User: Which surface of 4a-hydroxytetrahydrobiopterin dehydratase from Bacterioplanes sanyensis does this nanobody cover?

Target: MSDKLSDDAIQAALSTLPQWQQQMLQGVAALQKDFRFNDFASAMAFAQQVAKLADEHDHHPQLTITYGHVEVLWWSHDVNGISQRDVRLAELCEGL

Starting binder: EVQLVESGGGLVQAGGSLRLSCVASGITISDRVMAWYRQPPGNERDWVATIGRRITLYADSVKGRFTVSRDNAKNTLYLQMNSLEPEDTATYYCWDLRNMIWGQGTLVTVSS

Here is the predicted structure of the unmutated complex.
């Protein structure tokens, strides 16, 4: 049993997450979305909410905060790619 | 023009319950990230709970005892606090992420 998703499974997951895309991070596939805000303070506040979600589920994303943007990348180091856990966290992230 | 007004605080014995309310005006609270924070006397403001569109999140110290909810028809955010402990003593603040706005707070004092 593999935790790493096949290309077909990733595409199936992305069909239910239309604002997310697959992004390569140093050769490793990740689920990516850019969240938009009016300023840096609200972007930072959102990033802090994602951090709380990540701590709740003991699975953490890469976050990049710039003026008016939070880029969120979900991937799993232990499988060197996208696992079902990443899909779950992307879904929960959408629930914010 | 945007205001958040907390109420429902007071003095309660350990083990008791309180429900805090946060009435919003100038914004609609549905489908947005809102949170409760608390500031114990002489301490920093601490995160308590978050409510988003479809999820809720809780600080470990309050899980199982506190419930955040909202009533969209009344434009009101709630914090139900059960099994209160003296360490829950704090001023409780309602917060709206989109506007980065705080309420004025409501004091909760839990006596042993």
């Amino acid at each position: 049993m593999s935790d790493k998703l096949s290309d077909d499974a990733i595409q199936a997951a992305l069909s239910t997450l239309p604002q997310w895309q697959q992004q390569m991070l140093q050769g490793v596939a990740a689920l990516q979305k850019d969240f938009r805000f009016n300023d840096f303070a609200s972007a930072m506040a959102f990033a802090q909410q994602v951090a709380k979600l990540a701590d709740e589920h003991d699975h953490h994303p890469q976050l990049t905060i710039t003026y008016g943007h939070v880029e969120v990348l979900w991937w799993s180091h232990d499988v060197n790619g996208i696992s079902q856990r990443d899909v779950r966290l992307a879904e929960l992230c959408e629930g914010l | 023009e945007v205001q958040l007004v907390e109420s429902g605080g007071g003095l309660v014995q350990a083990g008791g319950s309180l429900r805090l309310s946060c009435v919003a005006s100038g914004i609609t609270i549905s489908d947005r990230v809102m949170a409760w924070y608390r500031q114990p006397p002489g301490n920093e403001r601490d995160w308590v709970a978050t409510i988003g569109r479809r999820i809720t999140l809780y600080a470990d110290s309050v899980k199982g005892r506190f419930t955040v909810s909202r009533d969209n028809a009344k434009n009101t955010l709630y914090l139900q606090m059960n099994s209160l402990e003296p360490e829950d003593t704090a001023t409780y603040y309602c917060w709206d992420l989109r506007n980065m706005i705080w309420g004025q707070g409501t004091l909760v004092t839990v006596s042993s």

Expert: It covers a mostly helical patch, running from the target's F37 along the helix spanning A41 to E56, and taking in the C-terminal end around L92 to L96. Numbering is sequential along each chain, with no antibody scheme. All structures and effects here are computed, and none has experimental confirmation. Each mutation is made in the template, the best binder so far, which changes only when a variant beats it.

User: What consequence does I55F have for binding?

Expert: Predicted binding becomes far weaker. In CDR2, I55 rests against the target's L92, G95 and L96, whereas the variant has no reliable placement. The rigid ring may be too bulky there.

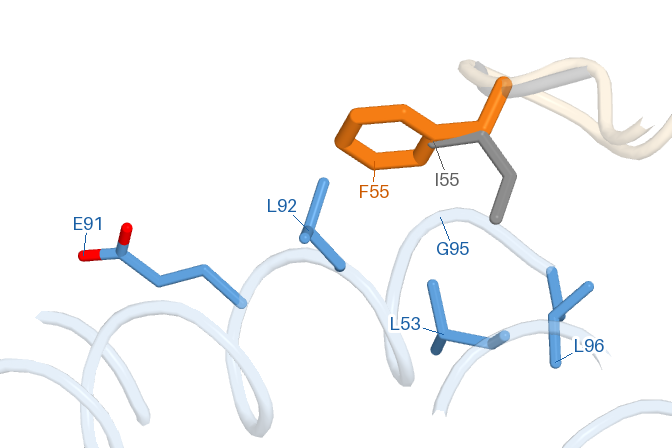
I55F overlaid on the template's pose, with the old side chain gray, the new one orange, and target residues including L92, G95 and L96 blue. Throughout, dashed lines are the polar contacts of just the one model drawn; the description keeps to bonds found in a majority of the models.

User: What is the net effect of G52I?

Expert: A large predicted loss. G52 in CDR2 only grazes the target's G95 and L96, and with isoleucine no convincing complex emerges. The loop probably needs glycine's small size or backbone freedom.

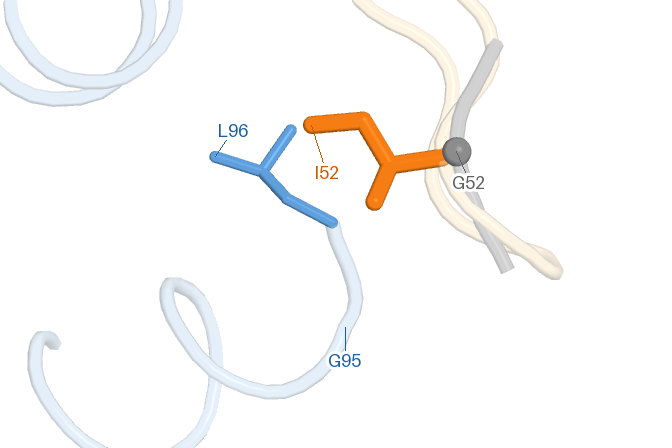
G52I on the template's pose, beside target G95 and L96.

User: Does M100Q enhance binding?

Expert: No, it sharply reduces modelled binding. M100 in CDR3 lies against the target's A41, S42 and A45. Glutamine instead hydrogen-bonds to target K52, with the binder docked differently. A polar amide may be a poor match for the alanine patch.

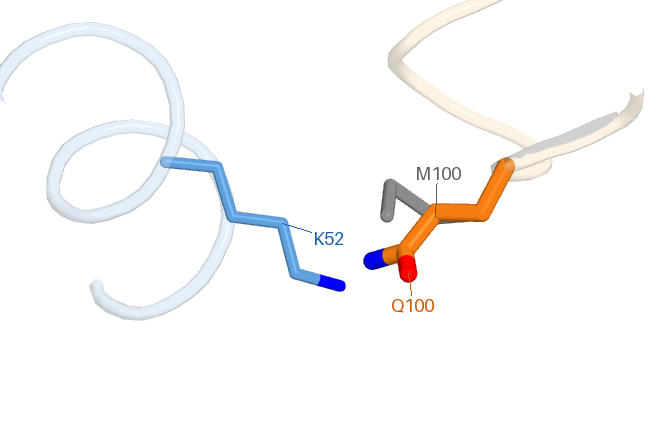
M100Q near target K52, with the old binder laid onto the new pose.

User: If we introduce L97P, should we expect improvement?

Expert: No, expect a steep decline. L97 in CDR3 nestles against the target's F37, A45 and F46, while the variant cannot be placed with confidence. Proline likely gives up that hydrophobic fit and constrains the loop.

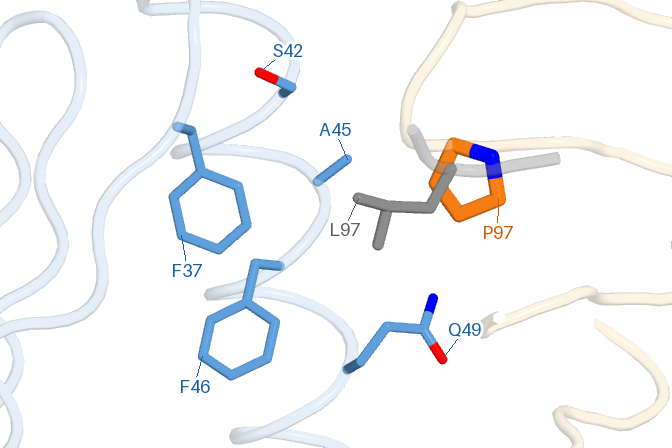
L97P on the template's pose, facing target F37, A45 and F46.

User: What does V33L do to binding?

Expert: Predicted binding becomes stronger, and this variant becomes the template. In CDR1, valine reaches only the target's L96, while leucine also reaches F46 and Q49. Its extra carbon seems to bridge the helix and the C-terminus. Elsewhere, binder L57 gains contact with target E56, and binder I55 loses contact with target L92.

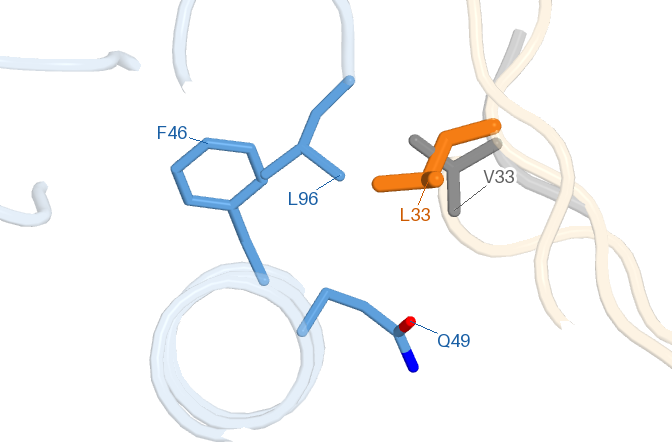
V33L among target F46, Q49 and L96.

User: What is the net effect of altering that template with L33Y?

Expert: A large loss in computed binding. Leucine's fit against the target's F46, Q49 and L96 gives way to an uncertain pose, suggesting that tyrosine overfills the space.

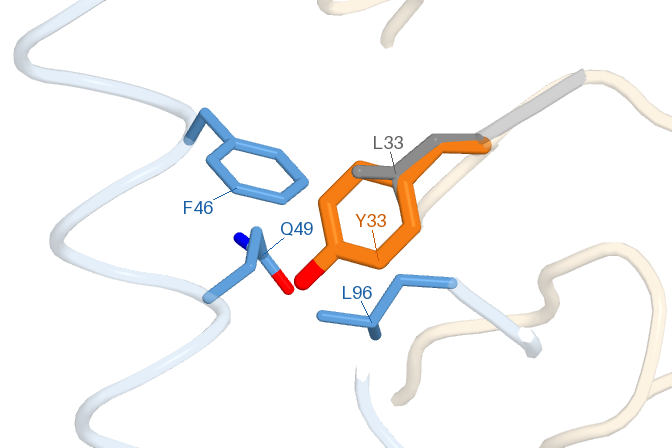
L33Y on the template's pose, with target F46, Q49 and L96.

User: Does N99S enhance binding?

Expert: Yes, it enhances predicted binding, and the template now carries V33L and N99S. Neither asparagine nor serine at this CDR3 position touches the target consistently. Binder R98 loses contact with target F37, as does binder M100 with target S42, so the contacts do not explain the gain.

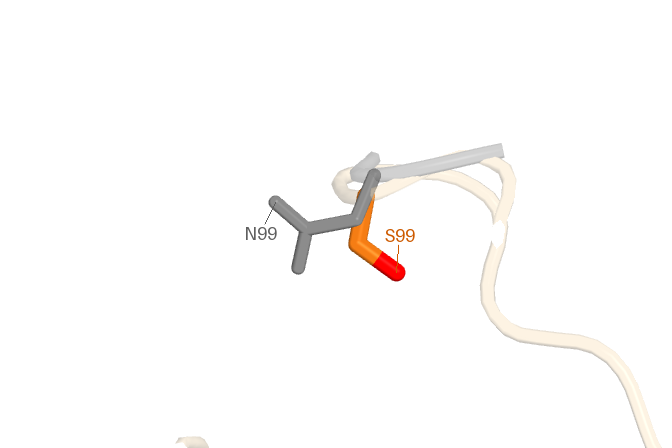
N99S, with no target residue close enough to draw.

User: Should we expect L33E to improve the binder?

Expert: No, expect a severe decline. Leucine sits against the target's F46, Q49 and L96, but glutamate yields no dependable arrangement. Burying a charge beside hydrophobic side chains is probably costly.

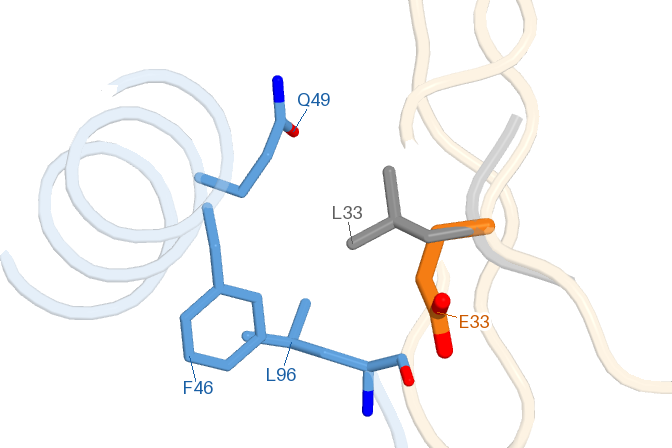
L33E on the template's pose, beside target F46, Q49 and L96.

User: What consequence does R53K have?

Expert: Essentially none for predicted binding, so the template keeps R53. This CDR2 arginine forms a salt bridge with target E94 and hydrogen-bonds to its backbone. Lysine loses those interactions but keeps the backbone-to-backbone hydrogen bond with target G95 and leans on that residue, while binder M100 regains target S42. The salt bridge therefore appears dispensable.

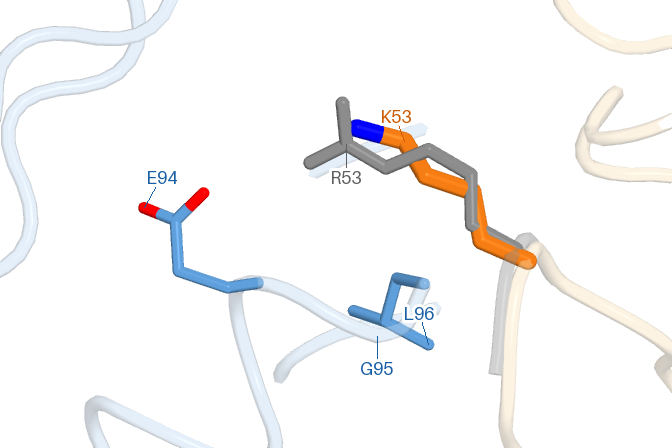
R53K beside target E94, G95 and L96.

User: What is the net effect of R98T?

Expert: A large predicted loss. R98 in CDR3 only brushes target S42, and threonine makes no lasting contact. Yet the binder shifts, and its framework K63 loses a salt bridge with target E56. Arginine may support the binding geometry indirectly.

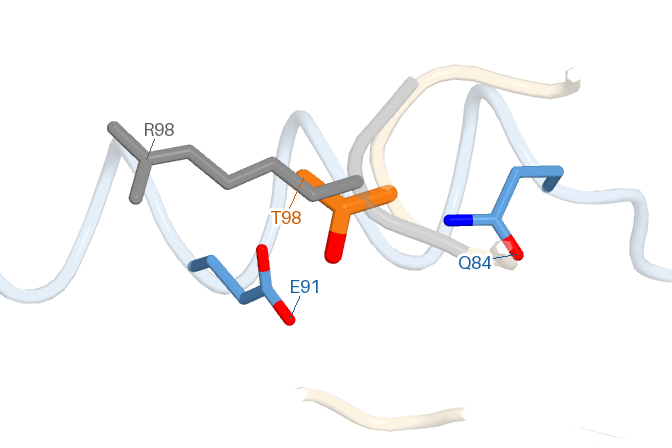
R98T with target Q84 and E91, the old binder laid onto the new pose.

User: Does L97Q enhance binding?

Expert: No, computed binding is about unaltered, and L97 stays. Instead of lying against the target's F37, A45 and F46, glutamine hydrogen-bonds to the backbone of target R36 in a different pose. The tie therefore does not show that glutamine suits leucine's site.

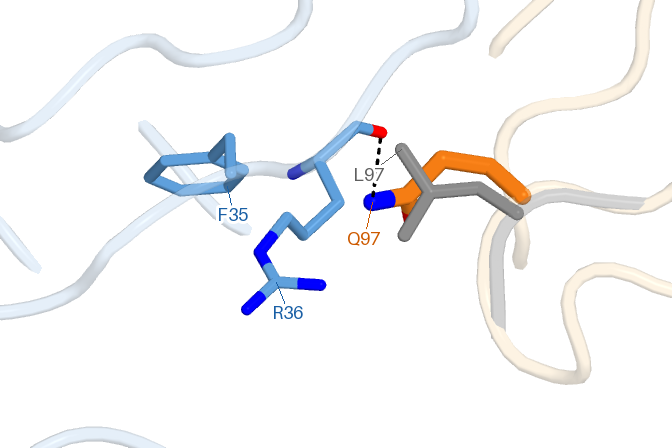
L97Q near target F35 and R36, with the old binder laid onto the new pose.

User: If we introduce L97S, should the binder improve?

Expert: No, expect a large decline. Serine merely skims target S42, and seems too short and polar to replace leucine against the target's F37, A45 and F46.

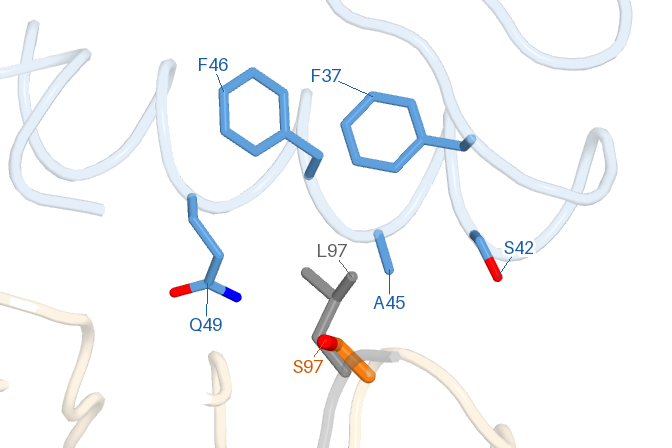
L97S with target F37, S42, A45 and F46.

User: What does L33Y do now that the template includes N99S?

Expert: Predicted binding again becomes far weaker. No trustworthy pose replaces leucine's fit against target F46, Q49 and L96, so the CDR3 mutation apparently makes the ring no easier to accommodate.

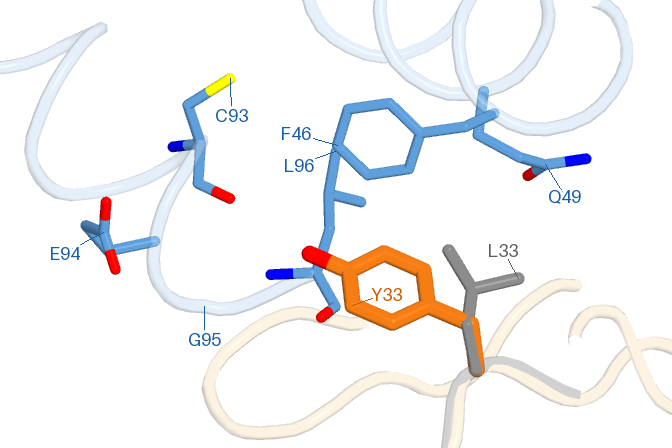
L33Y on the template's pose, with target F46, Q49 and C93 to L96.

User: What is the net effect of L97A?

Expert: A large loss in modelled binding. Without leucine against the target's F37, A45 and F46, the binder has no settled position. Alanine is nonpolar but probably too short to reach the two rings, so size seems to matter here.

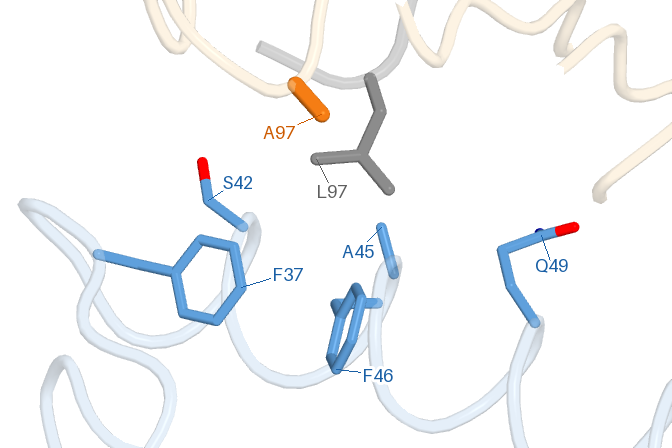
L97A with target F37, S42, A45 and F46.

User: Does Y58K enhance binding?

Expert: No, predicted binding is about the same, so Y58 remains. Either side chain at this CDR2 position only grazes target E56. Binder M100 picks up target S42, while binder K63 loses its salt bridge with target E56, which suggests that this bridge is not essential.

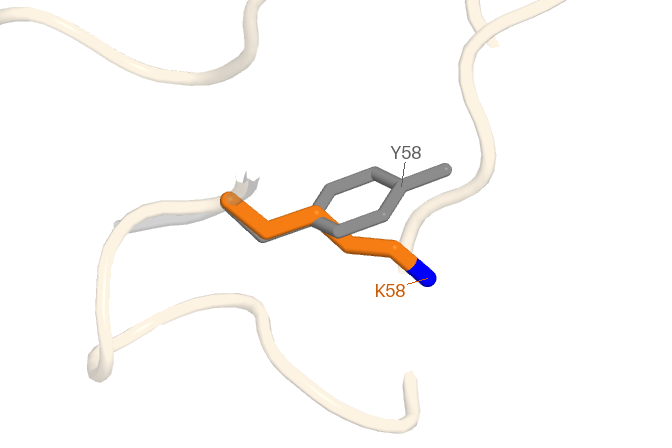
Y58K, with no target residue within drawing range.

User: If we introduce L57R, should we expect improvement?

Expert: No, expect a sharp decline. L57 in CDR2 lies across the target's K52, L53 and E56, and the variant finds no clear placement. Although arginine could in principle pair with E56, it probably fits poorly against L53 and the positive K52.

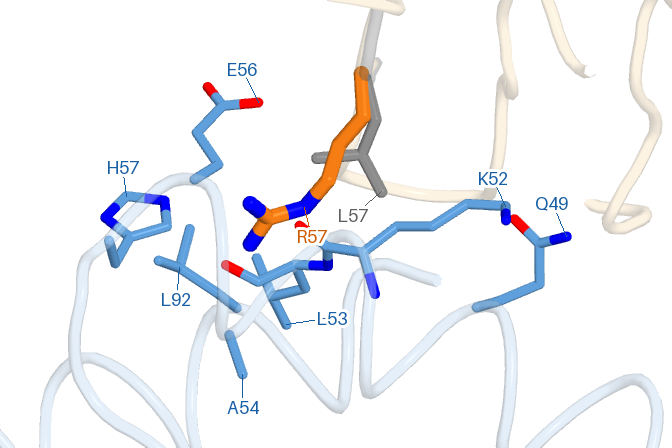
L57R on the template's pose, facing target K52, L53 and E56.

User: What consequence does W95M have?

Expert: Computed binding becomes far weaker. W95 in CDR3 rests on target A45, whereas methionine keeps no consistent contact. Binder L97 also loses the target's F37 and F46, so the broad tryptophan ring may both cover the helix and hold that leucine in place.

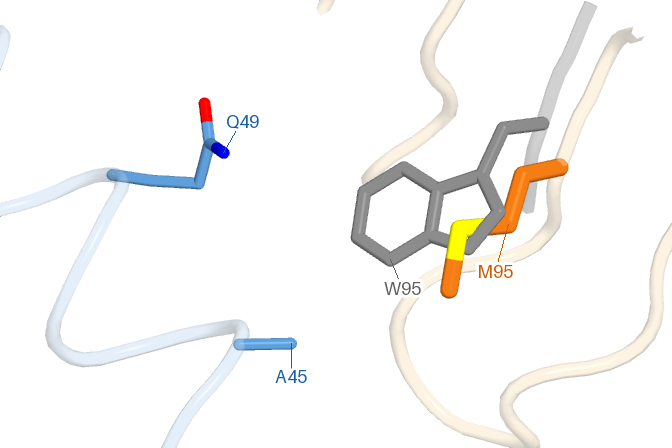
W95M beside target A45 and Q49.

User: What is the net effect of Y58H?

Expert: No meaningful effect is predicted, and the template is unchanged. Like tyrosine, histidine scarcely reaches target E56, as suits a position on the edge of the interface.

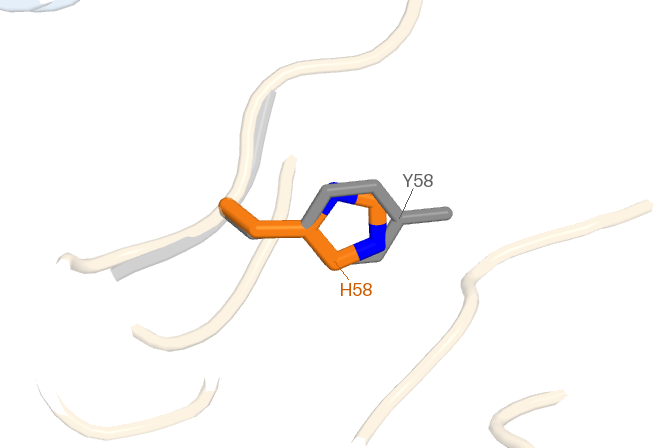
Y58H, with no target residue near enough to show.

User: Does R53N enhance binding?

Expert: No, it greatly reduces modelled binding. Arginine pairs with target E94 and makes a backbone hydrogen bond to target G95, while asparagine leaves the pose uncertain. Since lysine also loses the salt bridge without harm, the likelier cause is the loss of length or positive charge.

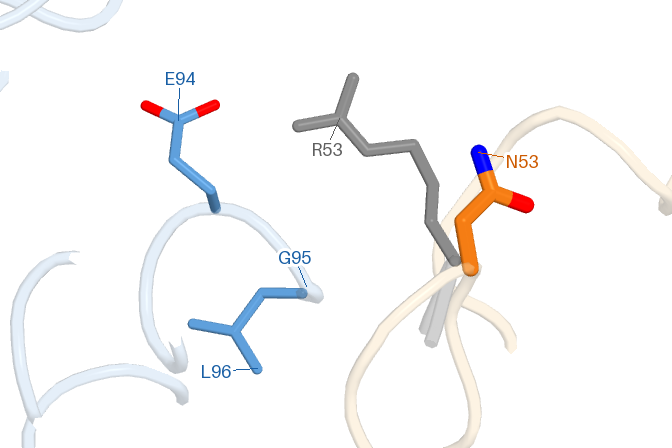
R53N on the template's pose, beside target E94, G95 and L96.

User: Which design is best overall?

Expert: The one carrying V33L and N99S. Its predicted binding is far better than the starting binder's, and its interface is modelled with confidence.

Final binder: EVQLVESGGGLVQAGGSLRLSCVASGITISDRLMAWYRQPPGNERDWVATIGRRITLYADSVKGRFTVSRDNAKNTLYLQMNSLEPEDTATYYCWDLRSMIWGQGTLVTVSS

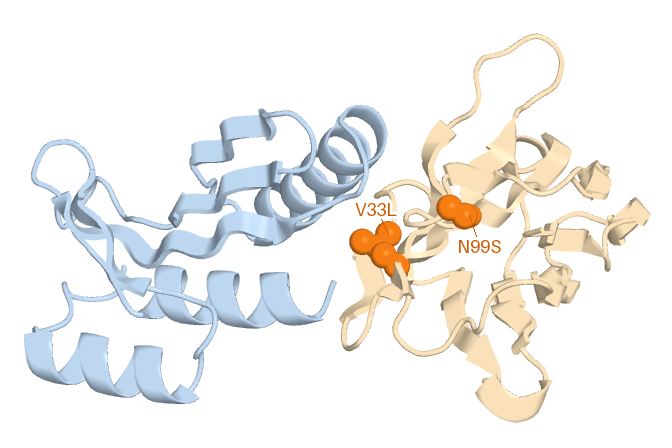
The final complex, with the target pale blue, the binder pale orange, and the side chains from V33L and N99S as orange spheres.

User: What does this target want from a binder?

Expert: The predictions favor nonpolar side chains of closely matched size at the center. Binder L33 spans the target's F46, Q49 and L96, where valine does less well and tyrosine or glutamate far worse. Binder L97 covers target F37, A45 and F46; proline, serine and alanine cost heavily, and glutamine ties only in another pose. The binder's W95 and M100 cover the helix around target A45, and its I55 and L57 meet the C-terminus and the region around target L53. Avoid methionine at 95, glutamine at 100, phenylalanine at 55 and arginine at 57.

Near the target's C-terminus, the predictions favor glycine at binder position 52 and a long, positive side chain at 53, with the CDR2 backbone hydrogen-bonding to target G95. Binder position 58 tolerates lysine or histidine. Sparse contact does not always mean freedom, however: arginine is strongly preferred to threonine at binder position 98, and serine does better than asparagine at 99.